The target was the single-stranded DNA-binding protein of a Bacteroidota bacterium.

Target sequence: MRGVNKVILMGNVGSDPEIQTLEGGIKLAKFRLATTEGIKDKNGNRITEWHNIVAWRFLGEFCLKYVHKGDLVFIEGRLRTHSWNDANNNKHYKTEVIADTVNIHSKKESPRNNSETSITASVEAPVEPGSSDQSDDLPF

Starting minibinder sequence: DYEKEKAIKKLEKLLDEVSKVADEAAKAGKRDLAMDAMRKVGTLNAPYYGERMDKMSAKDFEELYEKIKKVFDEFKEKLSQ

Backbone model:
Amino acid sequence: MRGVNKVILMGNVGSDPEIQTLEGGIKLAKFRLATTEGIKDKNGNRITEWHNIVAWRFLGEFCLKYVHKGDLVFIEGRLRTHSWNDANNNKHYKTEVIADTVNIHSKKESPRNNSETSITASVEAPVEPGSSDQSDDLPF
Amino acid sequence: DYEKEKAIKKLEKLLDEVSKVADEAAKAGKRDLAMDAMRKVGTLNAPYYGERMDKMSAKDFEELYEKIKKVFDEFKEKLSQ
Repeated sequence: MRGVNKVILMGNVGSDPEIQTLEGGIKLAKFRLATTEGIKDKNGNRITEWHNIVAWRFLGEFCLKYVHKGDLVFIEGRLRTHSWNDANNNKHYKTEVIADTVNIHSKKESPRNNSETSITASVEAPVEPGSSDQSDDLPF
Repeated sequence: DYEKEKAIKKLEKLLDEVSKVADEAAKAGKRDLAMDAMRKVGTLNAPYYGERMDKMSAKDFEELYEKIKKVFDEFKEKLSQ
């Protein structure tokens, strides 16, 4: 192997992962991940970057079952860029993160609390770009 | 080659079994254990898929099988506790 292709992300899931089935029956899971940076724009709003996450086969199955909108997840993977020409011969690109590791830092569901999808949890807006006061105990 | 195909089929059968036992464990109230097992197996399995399978030998798949089986056996032992 020549060079290094490594991506490390921690952020919030934008929507429940979606399944895609390729020719030959190969399955993958796709979802968007939001990372909010410490840098603020001139209006005091934090900048949010959106990442396209792809998880193949068994890791995809894990994501479909356990990753949900709003979850805080840690991802290791690699970049993959597709390119193509449109009908006007203009070149287009799409970059995805191919996940190697997905770790979920969501709250544990508690049988005694009945804390499933309460209306309070489902009405929260986890995509607020300036929500830097949200406590993280991340190791980075 | 025949040995590589055999190793891949054996690995896929193991992966199906992991998924089945994890689903059963989650329904039985052990969702955290099931999630952890599937995460570990998914991490081990992810590097060989798609872009790397044609570079792997039958021995590489057999080694991957043994790593995944170890995680699965540990998972099953925790379920029996």

All structures and changes in binding described here came from computation, not from experiment.

The first candidate combined the binder replacements R31D and R39Y, both in helix 2, and underperformed the starting design by a wide margin in silico. R31 had rested against target Y66, whereas the shorter aspartate hydrogen-bonded to it. Tyrosine at 39 preserved the arginine's contacts with target F62, V102 and N103, while binder Y49 lost touch with target W56. Two positive charges had also been removed, but neither replacement could be singled out, and the starting design remained the baseline.

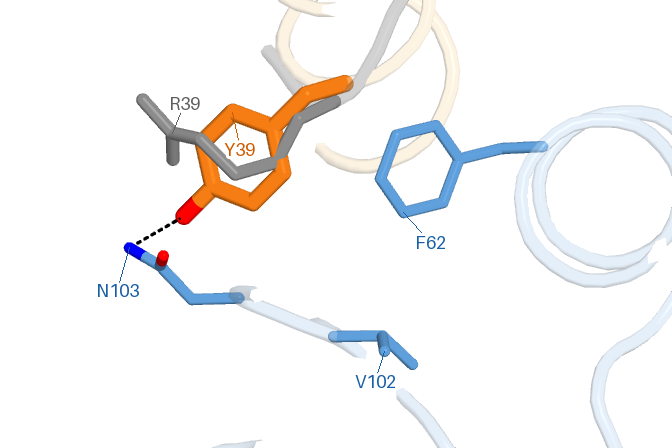
R39Y is shown with the old side chain in gray, the new one in orange, and target F62, V102 and N103 in blue. Throughout, dashed lines are the polar contacts of just the one model drawn; the text counts only contacts that most of the models share.

With D23W and Y49I, the next candidate greatly underperformed in silico. In the baseline, D23 on helix 1 formed a salt bridge with target K65, and the loop residue Y49 lay against target W56 and R57. Tryptophan cannot supply that charge, and isoleucine lacks the broad aromatic face, so either may have mattered. The complex could not be modelled reliably, leaving the new contacts unknown.

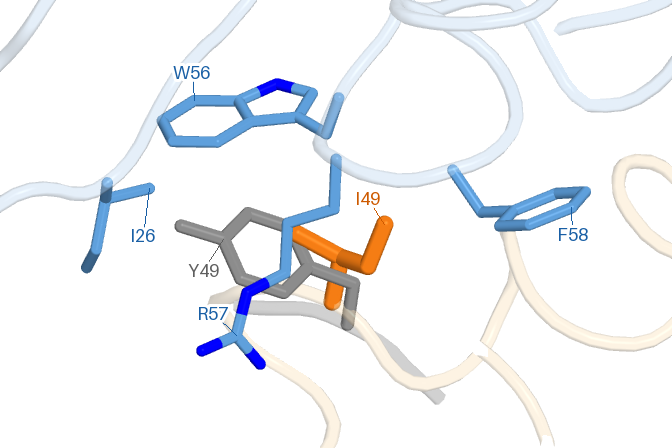
Y49I is shown near target I26, W56, R57 and F58, with the variant superimposed on the baseline pose.

M38Q, in helix 2, underperformed the baseline in silico. The methionine had nestled along a target helix, touching F58, E61, F62, K65 and Y66. Glutamine reached only F58 and Y66, donating or accepting a hydrogen bond at the latter, and binder S19 lost its hydrogen bond to target K65. A polar amide was probably a poor substitute for a flexible, nonpolar chain on this aromatic surface.

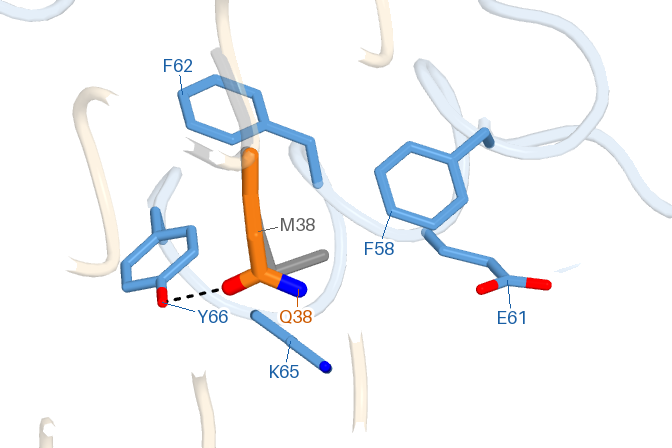
M38Q is shown with target F58, E61, F62, K65 and Y66.

The helix 1 replacement S19H also underperformed in silico. Serine had touched target F58 and hydrogen-bonded to both E61 and K65. Histidine lay against F58 and E61 and kept the bond to E61, but not the one to K65. A small hydroxyl, able to donate and accept at once, seemed better suited to bridging these oppositely charged residues.

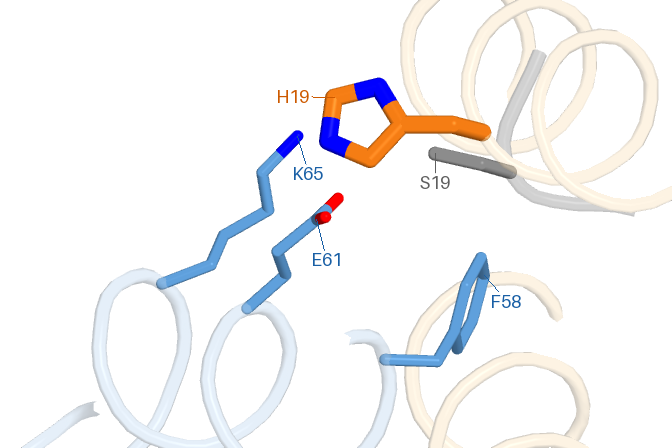
S19H is shown with target F58, E61 and K65.

A34N, in helix 2, produced a candidate that underperformed heavily in silico. Alanine had only grazed target Y66, and asparagine formed a hydrogen bond with it. Binder M35 gained contact with target I104, but binder M38 lost contact with target E61. The larger side chain may have disturbed the seating of the helix, at a cost the new bond did not repay.

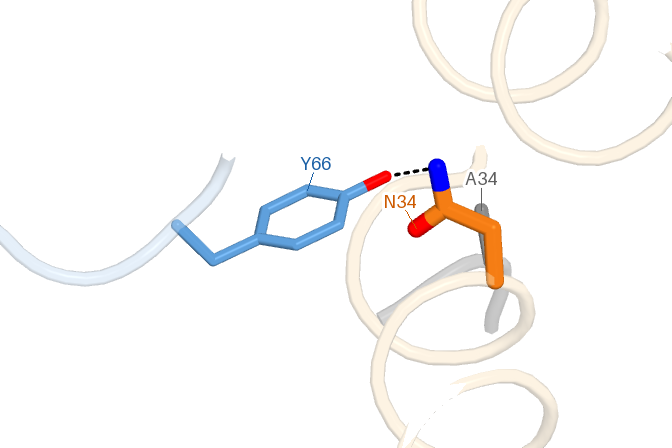
A34N is shown beside target Y66.

Together, D16K and G50E outperformed the baseline in silico. Position 16, on helix 1, had no persistent target contact as either aspartate or lysine. On helix 3, glutamate at 50 reached target I26, where glycine had made no lasting contact. Binder Y49 gained a hydrogen bond to target R80, while binder E12 lost its salt bridge to target R57. The benefit could not be divided between the replacements, and both were carried into the new baseline.

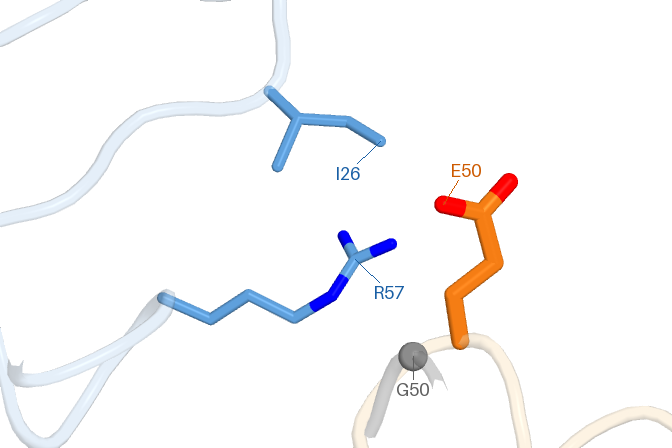
G50E is shown with target I26 and R57.

E51G, in helix 3, performed on a par with this baseline in silico. The replacement removed a salt bridge to target R80 and left no stable contact at 51. However, binder E50 took over the pairing with R80, while binder Y49 gave up its hydrogen bond to that arginine. The neighbouring acid had apparently compensated, and the baseline kept E51.

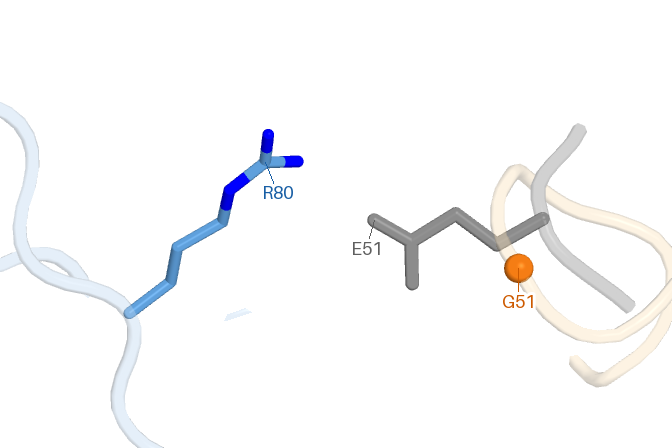
E51G is shown beside target R80.

The candidate carrying M38L and A46N, both in helix 2, underperformed markedly in silico. Leucine retained contact with target F58, F62 and Y66 but missed E61 and K65, which the longer methionine had reached. A46 had sat against target L59 and D100, whereas asparagine only skimmed D100. Binder Y49 also lost its bond to target R80, and binder R52 moved away from the like-charged target R78. Poorer fit at either replaced position could have contributed.

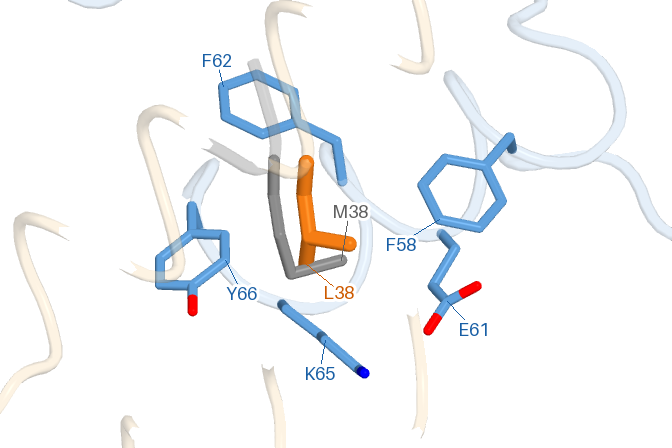
M38L is shown with target F58, E61, F62, K65 and Y66.

Pairing L15P with R39N gave a candidate that underperformed in silico. Proline still touched target F58, as leucine had, but it lacks a backbone amide hydrogen and may have strained helix 1. Asparagine at 39 kept the contact with target F62 and exchanged that with N103 for a hydrogen bond to the backbone of V102. The Y49 bond to target R80 and the approach of R52 to target R78 again disappeared. The effects of the two replacements could not be separated.

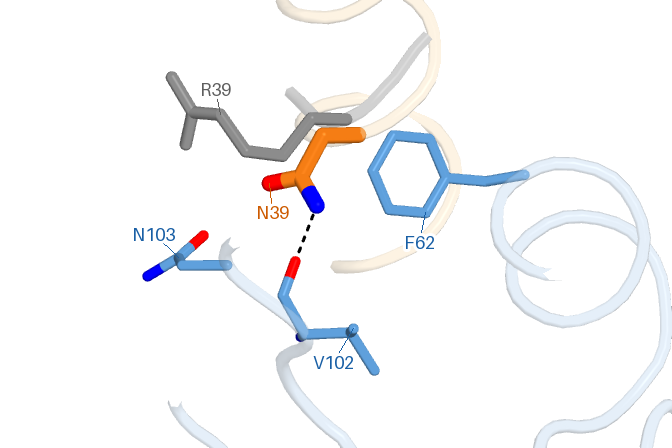
R39N is shown with target F62, V102 and N103.

For A26Q, in helix 1, performance in silico was essentially unchanged. Alanine had made only glancing contact with target Y66, while glutamine both leaned on it and hydrogen-bonded to it. The position evidently had room, but the bond may merely have replaced one to water. The replacement was not retained.

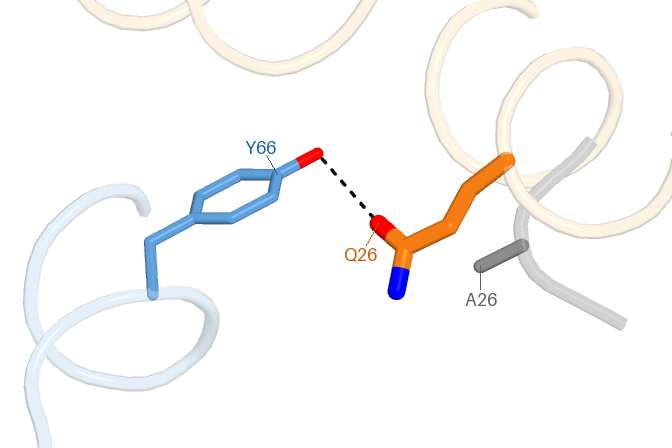
A26Q is shown beside target Y66.

M53R, in helix 3, outperformed the baseline in silico and was carried forward. Methionine had scarcely reached target R57, whereas arginine lay against it, and binder E50 gained contact with target W56. This brought like charges together, but arginines can stack their flat guanidinium groups, particularly with an acid nearby. E50, which formed a salt bridge with R57 in this model, may have eased the repulsion.

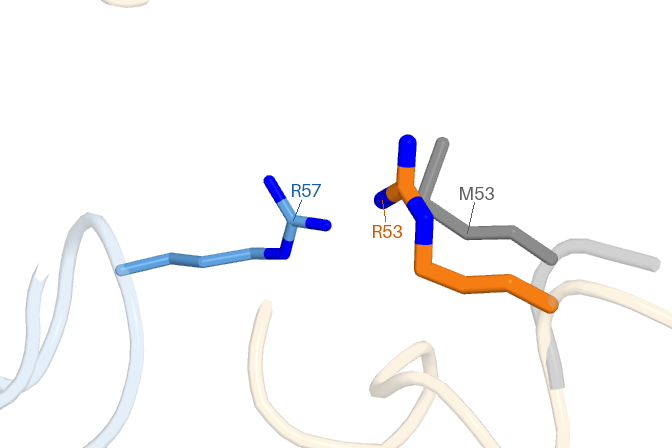
M53R is shown beside target R57.

The reversion E50G roughly matched the new baseline in silico. Glutamate's packing against target W56 and its salt bridge to R57 gave way to a faint contact with W56. These interactions therefore appeared dispensable once R53 was present, which cautioned against crediting E50 for either earlier gain. The baseline kept the glutamate.

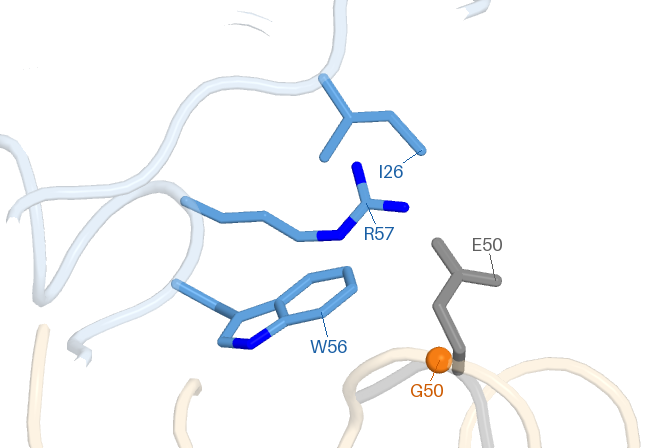
E50G is shown with target I26, W56 and R57.

When M38F was combined with R53Y, the candidate underperformed substantially in silico. Phenylalanine touched the same target residues as methionine, namely F58, E61, F62, K65 and Y66, while tyrosine at 53 largely lost the arginine's contact with target R57. That loss, or a rigid ring fitting less comfortably at 38, could have been responsible.

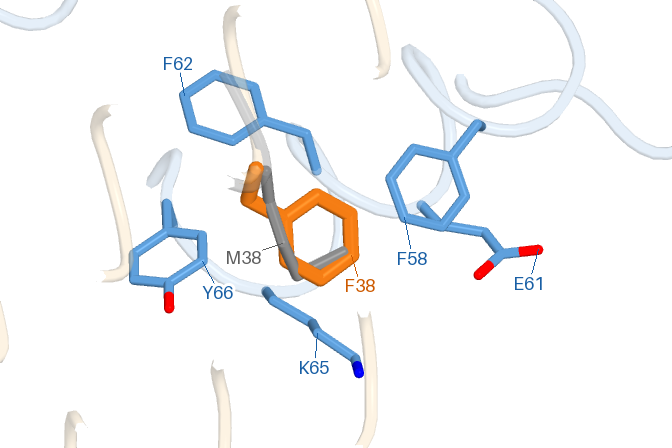
M38F is shown with target F58, E61, F62, K65 and Y66.

L15Y underperformed in silico. Both leucine and tyrosine rested against target F58, so the contacts did not explain the difference, and the added aromatic ring brought no new partner.

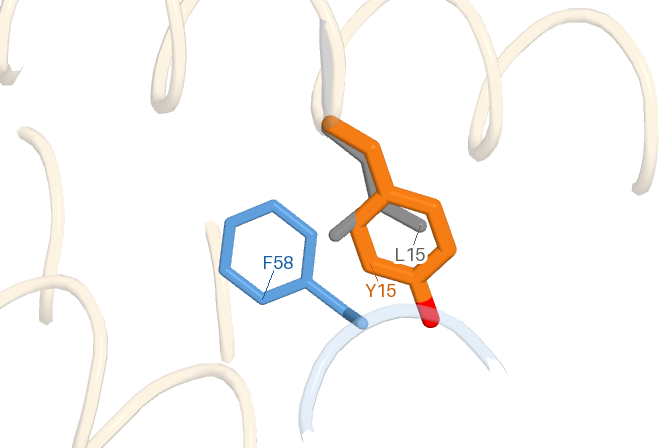
L15Y is shown beside target F58, with the baseline binder superimposed on the variant's pose.

The A34Y candidate underperformed severely in silico. Where alanine had brushed target Y66, tyrosine pressed against target F62, and the binder shifted position. Binder D23 and A26 made new contacts with target Y66, and M35 reached target I104. In exchange, binder S19 lost its hydrogen bonds to target E61 and K65, and R31 left target Y66. As with asparagine, extra bulk at 34 seemed to disturb the surrounding interface.

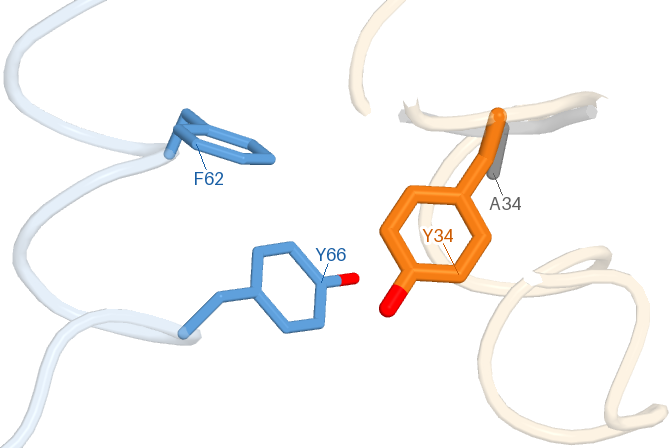
A34Y is shown with target F62 and Y66, with the baseline binder superimposed on the variant's pose.

A34Y together with G42W likewise underperformed by a large margin in silico. In the baseline, G42 on helix 2 lay just within reach of target F58 and L59, much as A34 did with Y66. No trustworthy binding arrangement emerged for the candidate. Crowding was plausible at both positions, but A34Y alone had already been costly, so the tryptophan's share was unknown.

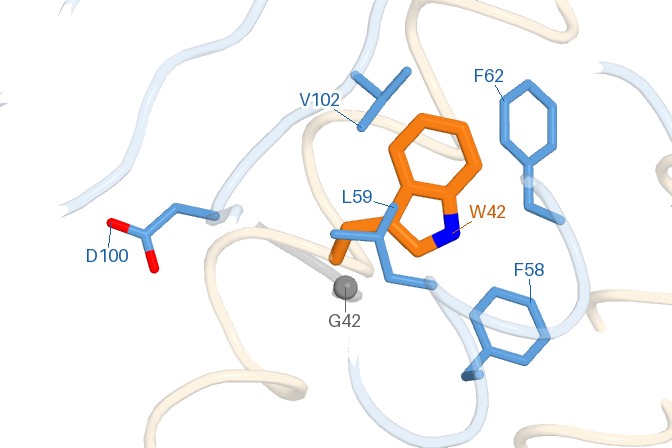
G42W is shown with target F58, L59, F62, D100 and V102.

With V18A, in helix 1, the candidate underperformed sharply in silico. Valine had packed against target F58, and alanine made no consistent target contact. Binder R39 gained contact with target V102, while binder R53 lost its packing against target R57. So large a penalty for trimming two methyl groups suggested that close nonpolar cover of F58 was central to predicted binding.

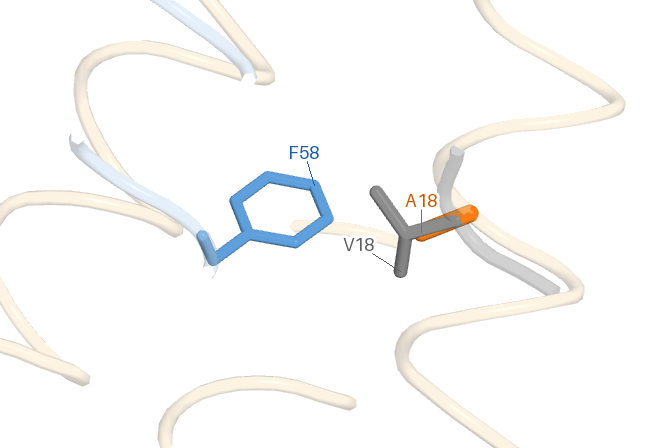
V18A is shown beside target F58.

A34F greatly underperformed the baseline in silico. The light contact between alanine and target Y66 could not be compared with a new one, because the candidate's placement was too uncertain. Polar and nonpolar replacements at 34 had now both fared badly, pointing to size as the likely constraint.

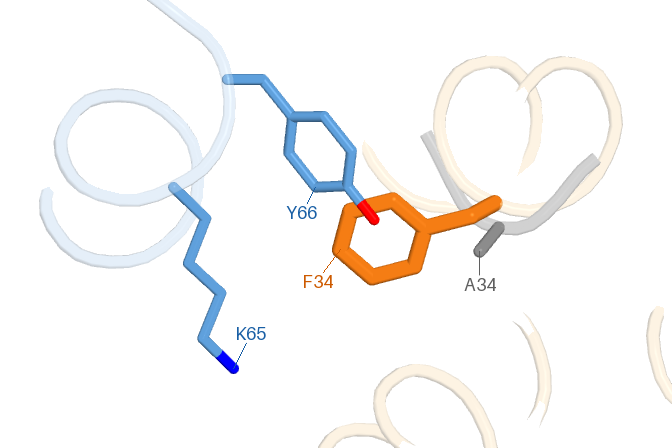
A34F is shown near target K65 and Y66, with the variant superimposed on the baseline pose.

The combination of R39Y and E50D underperformed considerably in silico. Tyrosine kept the arginine's contacts with target F62 and N103 and added T101 and V102. The shorter aspartate at 50 left target W56 and R57 and formed a salt bridge with R78. Since E50G had been tolerated and R39Y had featured in another large decline, the tyrosine was the likelier cause, although it was never tested alone.

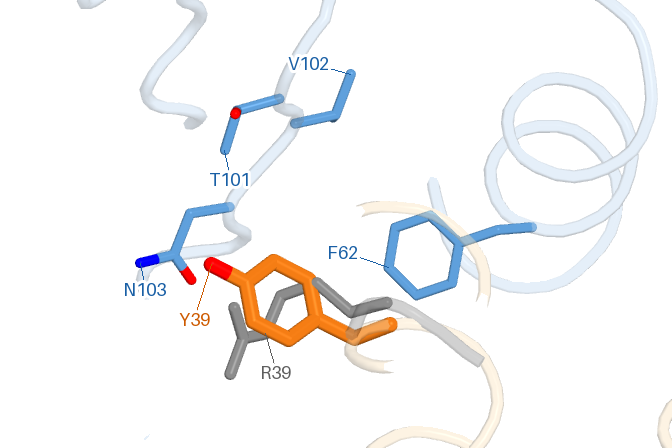
R39Y is shown with target F62, T101, V102 and N103.

The best design overall carried D16K, G50E and M53R. It outperformed the starting design in silico, and its interface was predicted with confidence.

Final sequence: DYEKEKAIKKLEKLLKEVSKVADEAAKAGKRDLAMDAMRKVGTLNAPYYEERRDKMSAKDFEELYEKIKKVFDEFKEKLSQ

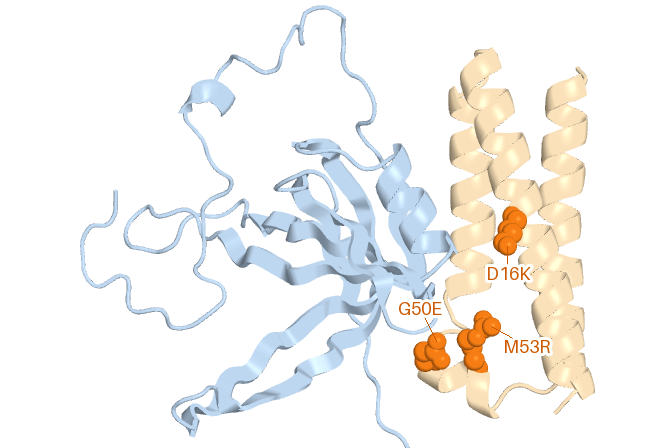
The final complex is shown with the target in pale blue, the binder in pale orange, and the side chains that differ from the start as orange spheres.

Taken together, the predictions favored close nonpolar packing on the target helix bearing F58, F62 and Y66. Binder L15, V18 and V41 covered F58, M35 lay against F62 and Y66, and a flexible methionine at 38 spanned the patch. Around it, the preferred design placed a small hydroxyl at 19 between target E61 and K65, and an acid at 23 against K65. It also retained R31 at target Y66, R39 at F62 and N103, A46 at D100, and Y49 at W56 and I98, although these residues and D23 were only ever changed in pairs. Arginine at 53 was favored beside target R57, whereas the acids at 50 and 51 could each be removed with little effect.

The predictions argued against enlarging A34, shrinking V18, making position 38 polar, or placing histidine at 19 or tyrosine at 15, and more tentatively against bulk at 42 or tyrosine at 39. New hydrogen bonds to target Y66 never came with a predicted gain, and the models favored preserving the snug fit around it.